Swaps in a nanobody against Leuconostoc SecB

The binder covers a strand of the protein-export chaperone SecB, a neighbouring helix and nearby loops, a surface mixing aromatic and charged side chains. All structures and binding outcomes here are computed rather than measured.

Target: MAVINFNNYSITKANYNEVDSFVKPQDNEIHIQSKFDFKIIDNDSESKTVVLWFNVEDSDNLPFRINVEISGEFKYDKGQDHNDSGFDGFRANALAILYPYLRNVVSQLTLLSNKFPSFILPTVNMYAVVQKHDEAVGLIKEE

Starting nanobody: QVQLQESGGGLVQAGGSLRLSCAASGNTFSFGAMGWYRQAPGKEREFVAAIFGFGDTNYADSVKGRFTISRDNAKNTVYLQMNSLKPEDTAVYYCASGGRDYWGQGTQVTVSS

Computed backbone of the complex, before any changes:
């Protein structure tokens, strides 16, 4: 029995829009600024929803805009949590389970245009992401 | 890769207001939190405010109710509206992105009494 169990995911937002003013650069270098974030929704003591958000930010000569939100449903088994870490102790694991689906959705959205190569998200260290999140909310500096 | 440019700093009298801006550019994939930190002479850099990809915000206790962080996603710009400024708010203000992976050059805010 695992401490967290992934049930399924759903796509809650999937947007792709071309930018009409885009001009194909001569050197074929297209610069994309993109960001992602996550949040955790405590439905109850066992049921947790992990939400991943992804956005292509506006920039000079942007070819397209993308916005994706996906939700993953997880069950937390306190009886298997022998270190009493809580679901928060398994956030990186939950993100690592959900992230490949985000990568797939982003890839498919760009493929549907038939104008640009598939935009494939890179590998991410989710433990580092959780640490950066906690630093930004002040959790590492005590209450 | 990420280039952050702060603007809007300056000299202001106590009780006054300033609005700082931070524009990001470059080719990146990063954690979506952006924030403001500040450093007074001889002191450690301290957290001021953060805004997340979902729009959630967090503030240091010393600035709650006086400062407001916001984001214009269409312009890839984050703002810090600073009201009711005090001499102790005097510092160099830094924009940070990716949770603290990237920093701007800083903009000086000086609050005179």
């Amino acid at each position: 029995m695992a401490v967290i169990n992934f049930n399924n995911y759903s796509i809650t937002k999937a947007n792709y829009n071309e930018v009409d003013s885009f001009v194909k650069p001569q050197d074929n270098e297209i610069h994309i600024q993109s960001k992602f974030d996550f949040k955790i929704i405590d439905n109850d003591s066992e049921s947790k929803t992990v939400v991943l958000w992804f956005n292509v930010e506006d920039s000079d000569n942007l070819p397209f805009r993308i916005n994706v939100e996906i939700s993953g449903e997880f069950k937390y088994d306190k009886g298997q949590d022998h270190n009493d870490s809580g679901f928060d102790g398994f956030r990186a694991n939950a993100l690592a389970i959900l992230y490949p689906y985000l990568r797939n959705v982003v890839s498919q959205l760009t493929l549907l245009s038939n104008k640009f190569p598939s935009f494939i998200l890179p590998t991410v260290n989710m433990y580092a992401v959780v640490q950066k999140h906690d630093e930004a909310v002040g959790l590492i500096k005590e209450e | 890769q990420v280039q952050l440019q702060e603007s809007g700093g300056g000299l202001v009298q106590a009780g006054g207001s300033l609005r700082l801006s931070c524009a990001a550019s470059g080719n990146t994939f990063s954690f979506g939190a952006m924030g403001w930190y500040r450093q007074a002479p001889g002191k450690e850099r301290e957290f001021v405010a953060a805004i997340f990809g979902f729009g959630d915000t967090n503030y240091a206790d010393s600035v709650k109710g006086r400062f407001t962080i916001s984001r214009d996603n269409a312009k890839n710009t984050v703002y810090l509206q600073m009201n009711s400024l005090k001499p102790e708010d005097t510092a160099v203000y830094y924009c940070a992105s990716g949770g603290r992976d990237y920093w701007g050059q800083g903009t000086q805010v000086t609050v005179s009494s």

Numbering is sequential along each chain, not by an antibody scheme. Swaps are always in the binder, and each trial builds on the best design so far.

Trial 1. Binding after N27L, T28S and G99D is predicted to be much weaker. In the starting CDR1, N27 hydrogen-bonds to target I32's backbone and T28 pairs backbones with target I32 and S34. CDR3's G99 skims the helix. Leucine cannot make N27's side-chain bond, but the variant has no reliable placement, so the cause is uncertain.

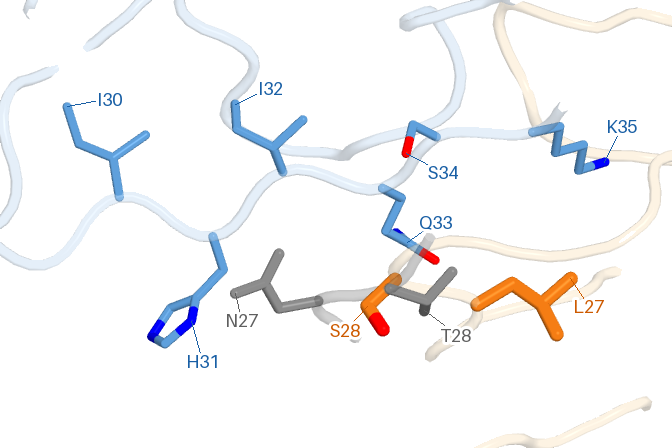
T28S and N27L beside target H31, I32, Q33 and S34, with old side chains gray, new ones orange and target residues blue. Dashes in these pictures mark polar contacts in a single prediction; some don't hold up in repeat predictions, and the text doesn't count them.

Trial 2. Introducing G26L and G53N greatly decreases predicted affinity. G26 in CDR1 and G53 in CDR2 bond through their backbones to target Q33 and D37, respectively. Side chains may crowd these close approaches, though the variant cannot be positioned with confidence.

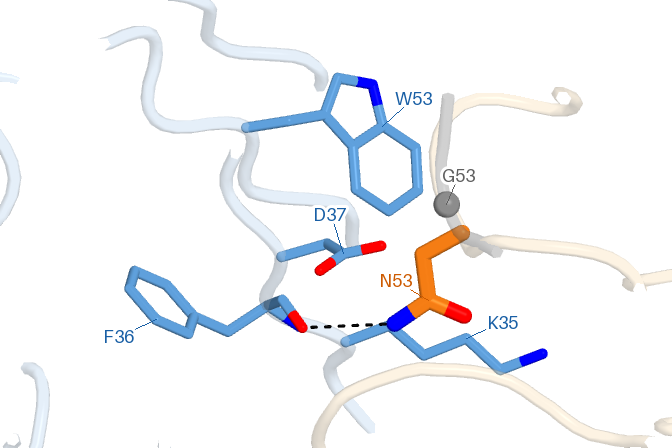
G53N with target K35, F36, D37 and W53.

Trial 3. Computed for F31I, A50V and G53M: far weaker binding. CDR1's F31 lies between strand and helix, against target D37, F38, K132 and H133, while CDR2's A50 grazes target A136. Losing the ring or filling the space at G53 could be costly, but no dependable structure emerges.

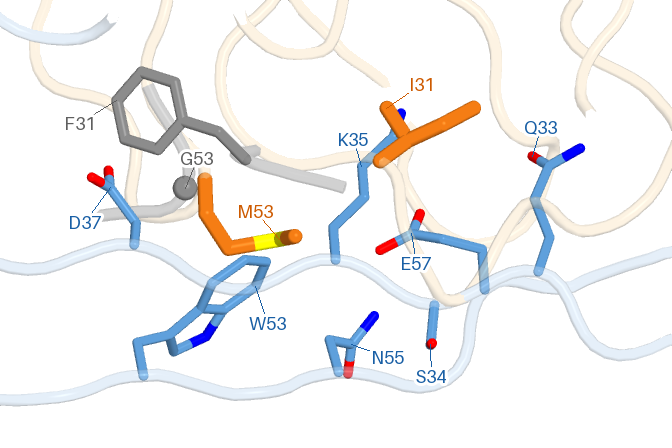
F31I and G53M, laid onto the earlier pose, with target K35, D37 and W53.

Trial 4. Following G32S and N58D, the binder is expected to hold much less tightly. G32 continues CDR1's backbone pairing at target F36, and CDR2's N58 bonds to target V137's backbone. Aspartate lacks asparagine's donor group, a possible cost, although the new arrangement is unresolved.

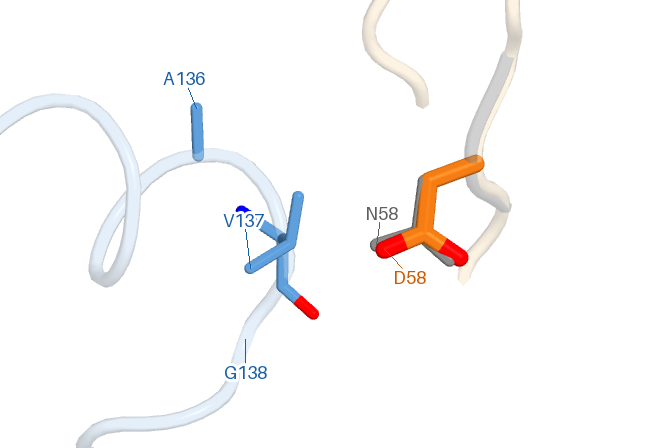
N58D, laid onto the earlier pose, with target A136, V137 and G138.

Trial 5. Modelled binding after N27S and G32L is far weaker. Serine may be too short to reach target I32 as N27 does, and leucine adds bulk where G32 meets target F36. With no trustworthy placement, both explanations are tentative.

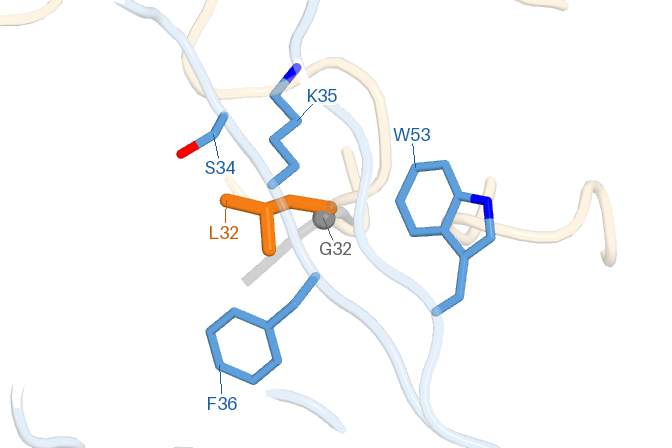
G32L, laid onto the earlier pose, with target K35, F36 and W53.

Trial 6. Introducing F31E and S97D sharply lowers predicted affinity. CDR3's S97 has no consistent contact, whereas F31E replaces a well-nestled ring with an acid near target D37. That looks unfavorable, but the variant's position is again uncertain.

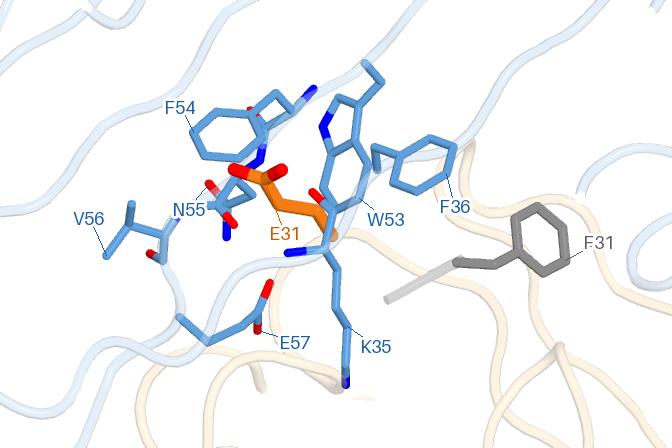
F31E, laid onto the earlier pose, with target K35, F36 and W53.

Trial 7. Computed for M34E and F54M: tighter binding. CDR1's M34 only brushes target K35, while glutamate forms a salt bridge with it. In CDR2, M54 gives up the ring's contacts with target V51 and E69, keeps D37, F38, K39 and W53, and adds a backbone bond to D37. Binder D56 also pairs with target K39. Charge matching and a more flexible side chain may both help, and both swaps carry forward.

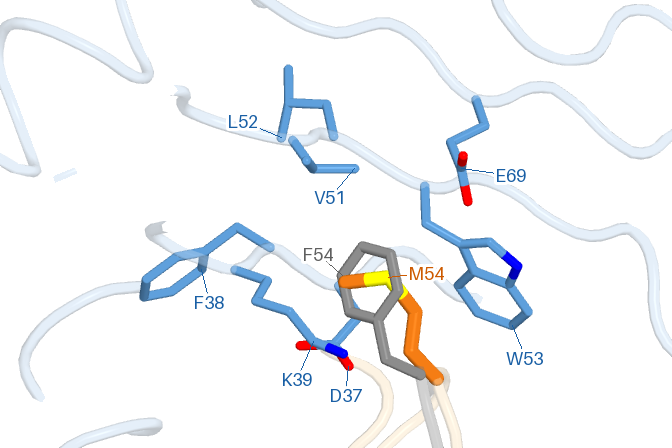
F54M with target D37, F38, K39 and W53.

Trial 8. Following F52W and G98I, the binder is predicted to hold far less tightly. CDR2's F52 rests against target H133, A136 and V137, and tryptophan loses V137. In CDR3, G98 skims target K132, whereas isoleucine meets A136. The binder shifts, losing its D56 bridge and D101's close fit against target K132, which suggests too much bulk along the helix.

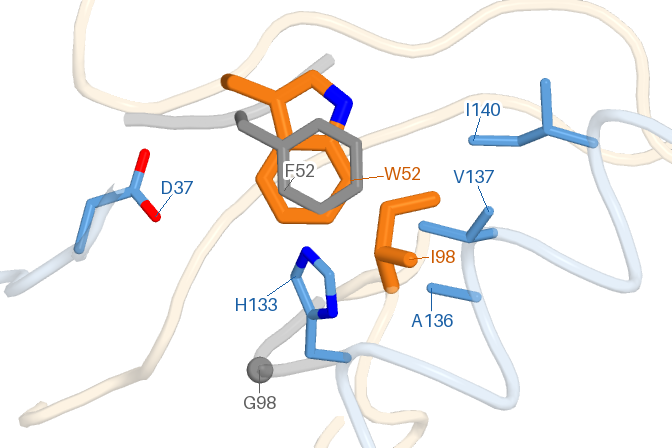
F52W and G98I with target H133, A136 and V137.

Trial 9. Binding after N27D and G32R is predicted to be much weaker. Aspartate cannot donate N27's bond to target I32, and arginine brings bulk and positive charge near target K35. Either could matter, since no credible placement is found.

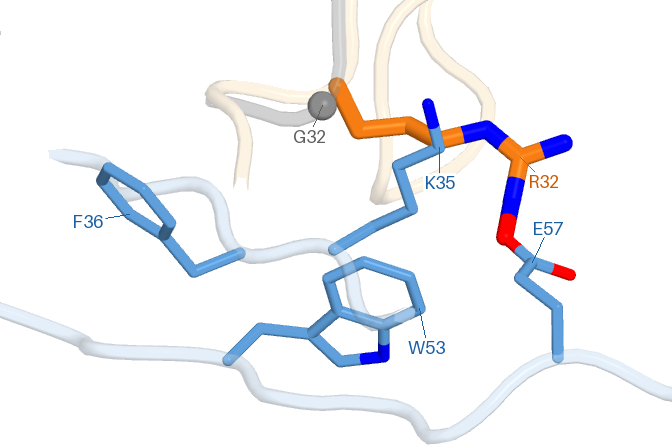
G32R with target K35, F36, W53 and E57.

Trial 10. Introducing G26E and F52W greatly reduces modelled affinity. E26 keeps the backbone bond to target Q33, but W52 loses target A136, and binder M54 lets go of target D37 and F38. The larger ring may be displacing CDR2.

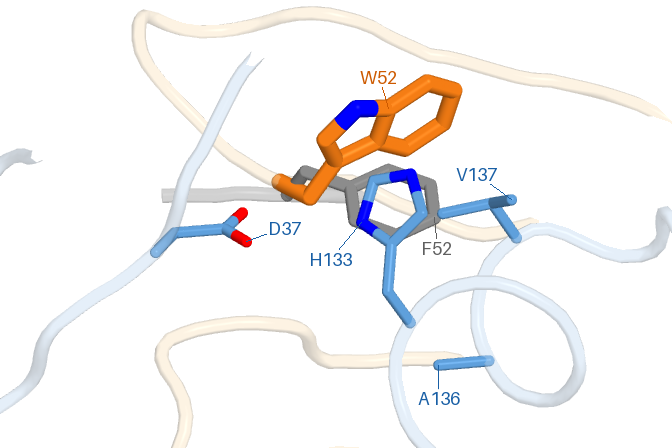
F52W with target D37, H133, A136 and V137.

Trial 11. Computed for G32S and G53L: far weaker binding. Both keep their backbone bonds. S32 adds a hydrogen bond to target D37, and L53 leans on target F36, W53 and N55. However, binder M54 again loses target D37 and F38, so the new contacts may come at the expense of the loop's fit.

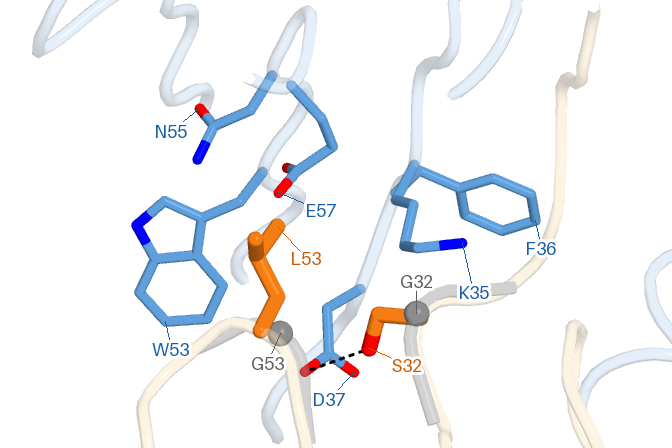
G53L and G32S with target K35, F36, D37 and W53.

Trial 12. Following T28N and F52W, the binder is expected to hold less tightly. N28 preserves the backbone pairing but loses threonine's contact with target Q33. W52 hydrogen-bonds to target H133 yet leaves A136, and binder M54 again loses target D37 and F38. Every tryptophan variant disturbs another CDR2 contact, suggesting the ring is too large.

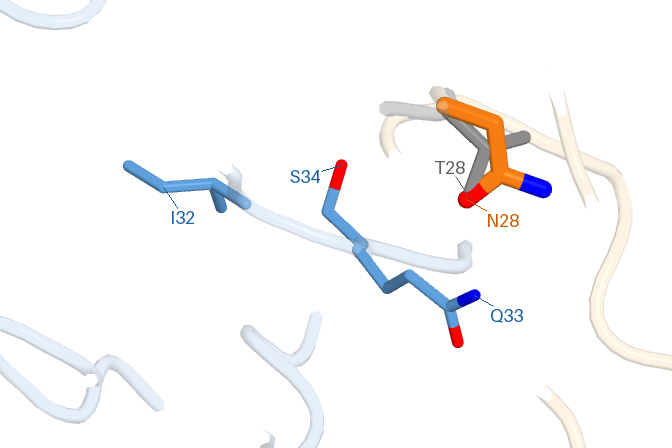
T28N with target I32, Q33 and S34.

Trial 13. Predicted binding after T28H and R100N is stronger. H28 keeps the pairing with target I32 and S34, but drops the Q33 contact and an additional bond to S34. In CDR3, N100 gives up arginine's contact with target E135. Binder F29 newly touches target S34, but the contacts do not readily explain the gain. Both swaps are kept.

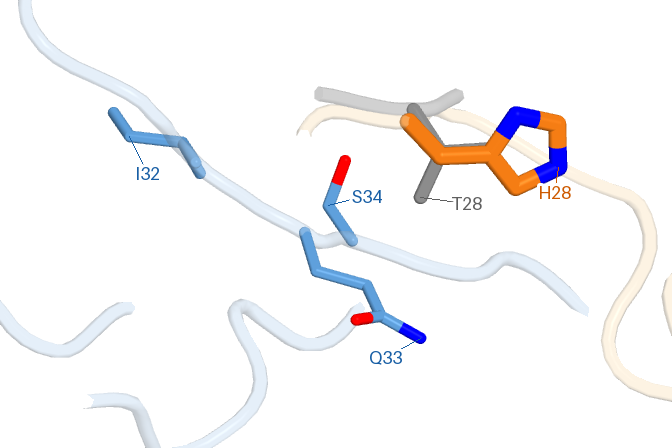
T28H with target I32, Q33 and S34.

Trial 14. Introducing S30Y and N58I decreases predicted affinity. In CDR1, Y30 retains serine's backbone pairing with target S34 and F36, and adds a hydrogen bond to Q33. I58 touches target V137, where N58 has no lasting contact in the best design so far. These added contacts leave the decline unexplained.

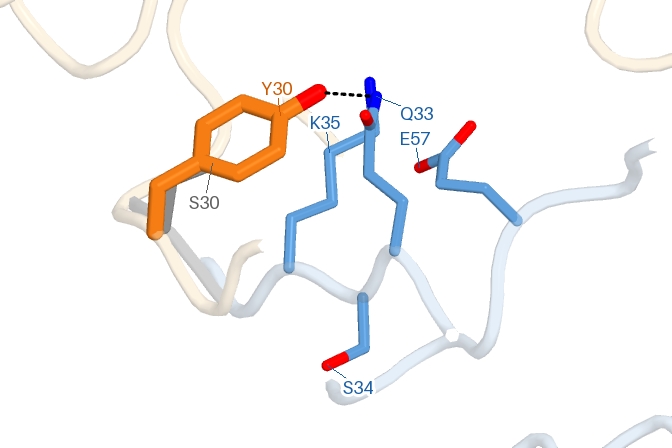
S30Y with target Q33, S34 and K35.

Trial 15. Computed for F52L, G98D and N100R: tighter binding. L52 trades the ring's contact with target H133 for A136 and V137, whose small nonpolar side chains suit leucine. D98 turns a glancing contact with target K132 into a salt bridge and a backbone bond. The restored R100 bridges target E135 and E142, and binder framework residues Y37 and F47 also reach E142. Complementary charges plausibly help, though no swap is isolated. All three carry forward.

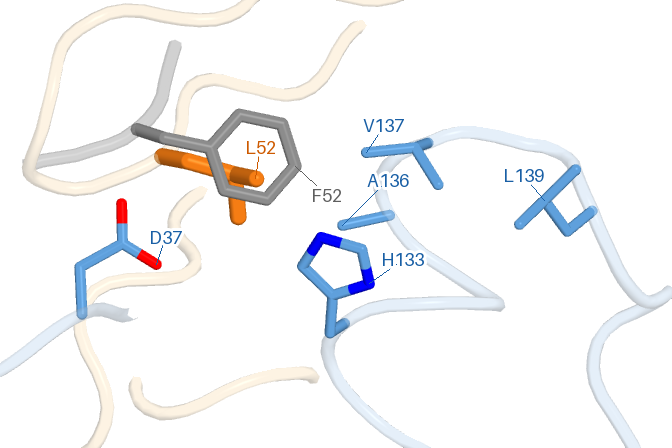
F52L with target H133, A136 and V137.

Trial 16. Following S30A, G32Q and N58L, the binder is predicted to hold much less tightly. A30 and Q32 keep their backbone pairing, with Q32 now pressing on target K35 and W53. L58 touches target V137 and I140 but loses asparagine's bond to A136's backbone. Binder Y37 and F47 lose target E142, perhaps because added bulk changes how the binder sits.

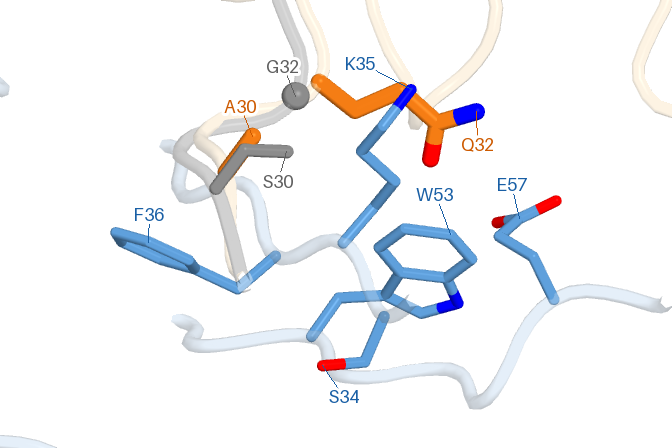
S30A and G32Q with target S34, K35, F36 and W53.

Trial 17. Modelled binding after H28E and S30G is about the same. Both positions keep their backbone pairing with target I32, S34 and F36, which suggests that the main chain does most of the work here. Neither swap is kept.

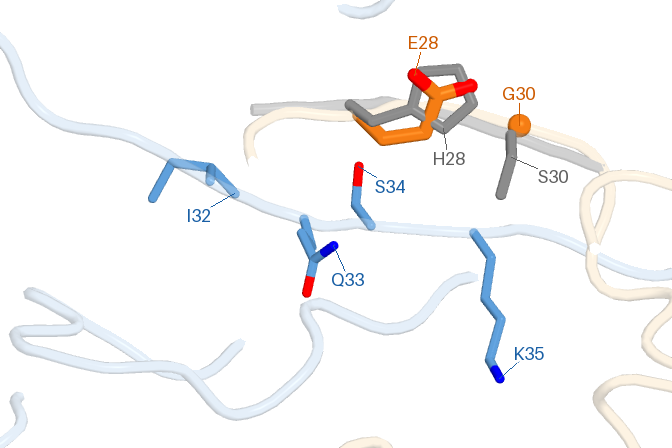
S30G and H28E with target I32, Q33, S34 and K35.

The best design overall comes from trial 15 and differs from the start by T28H, M34E, F52L, F54M and G98D. Its interface is confidently modelled, and its predicted binding is far stronger than the starting nanobody's.

Final nanobody: QVQLQESGGGLVQAGGSLRLSCAASGNHFSFGAEGWYRQAPGKEREFVAAILGMGDTNYADSVKGRFTISRDNAKNTVYLQMNSLKPEDTAVYYCASDGRDYWGQGTQVTVSS

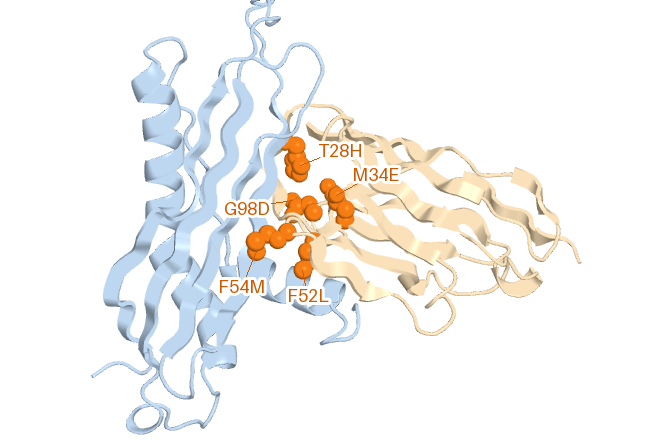
The final complex, with the target pale blue, the binder pale orange and side chains that differ from the start as orange spheres.

The predictions favor a binder that pairs its backbone with the target strand from I32 to F36, through positions 28, 30 and 32. Positions 28 and 30 allow some variety, while N27 supplies a side-chain hydrogen bond. Aromatic rings stay at F29, against target F36, F54, L121, P122 and V124, and at F31, between strand and helix. Flexible, moderately sized hydrophobic residues appear to suit 52, against target A136 and V137, and 54, against target F38 and W53. The favored charges are acids at 34 for target K35 and at 98 and 101 for target K132, with arginine at 100 for target E135 and E142.

The predictions argue against tryptophan at 52 and against replacing glycine at 32 or 53. Variants altering G26, N27, F31 or N58 also fare worse, though every swap comes with others, so individual blame is inferred. Extra contacts appear not to pay when they loosen existing ones.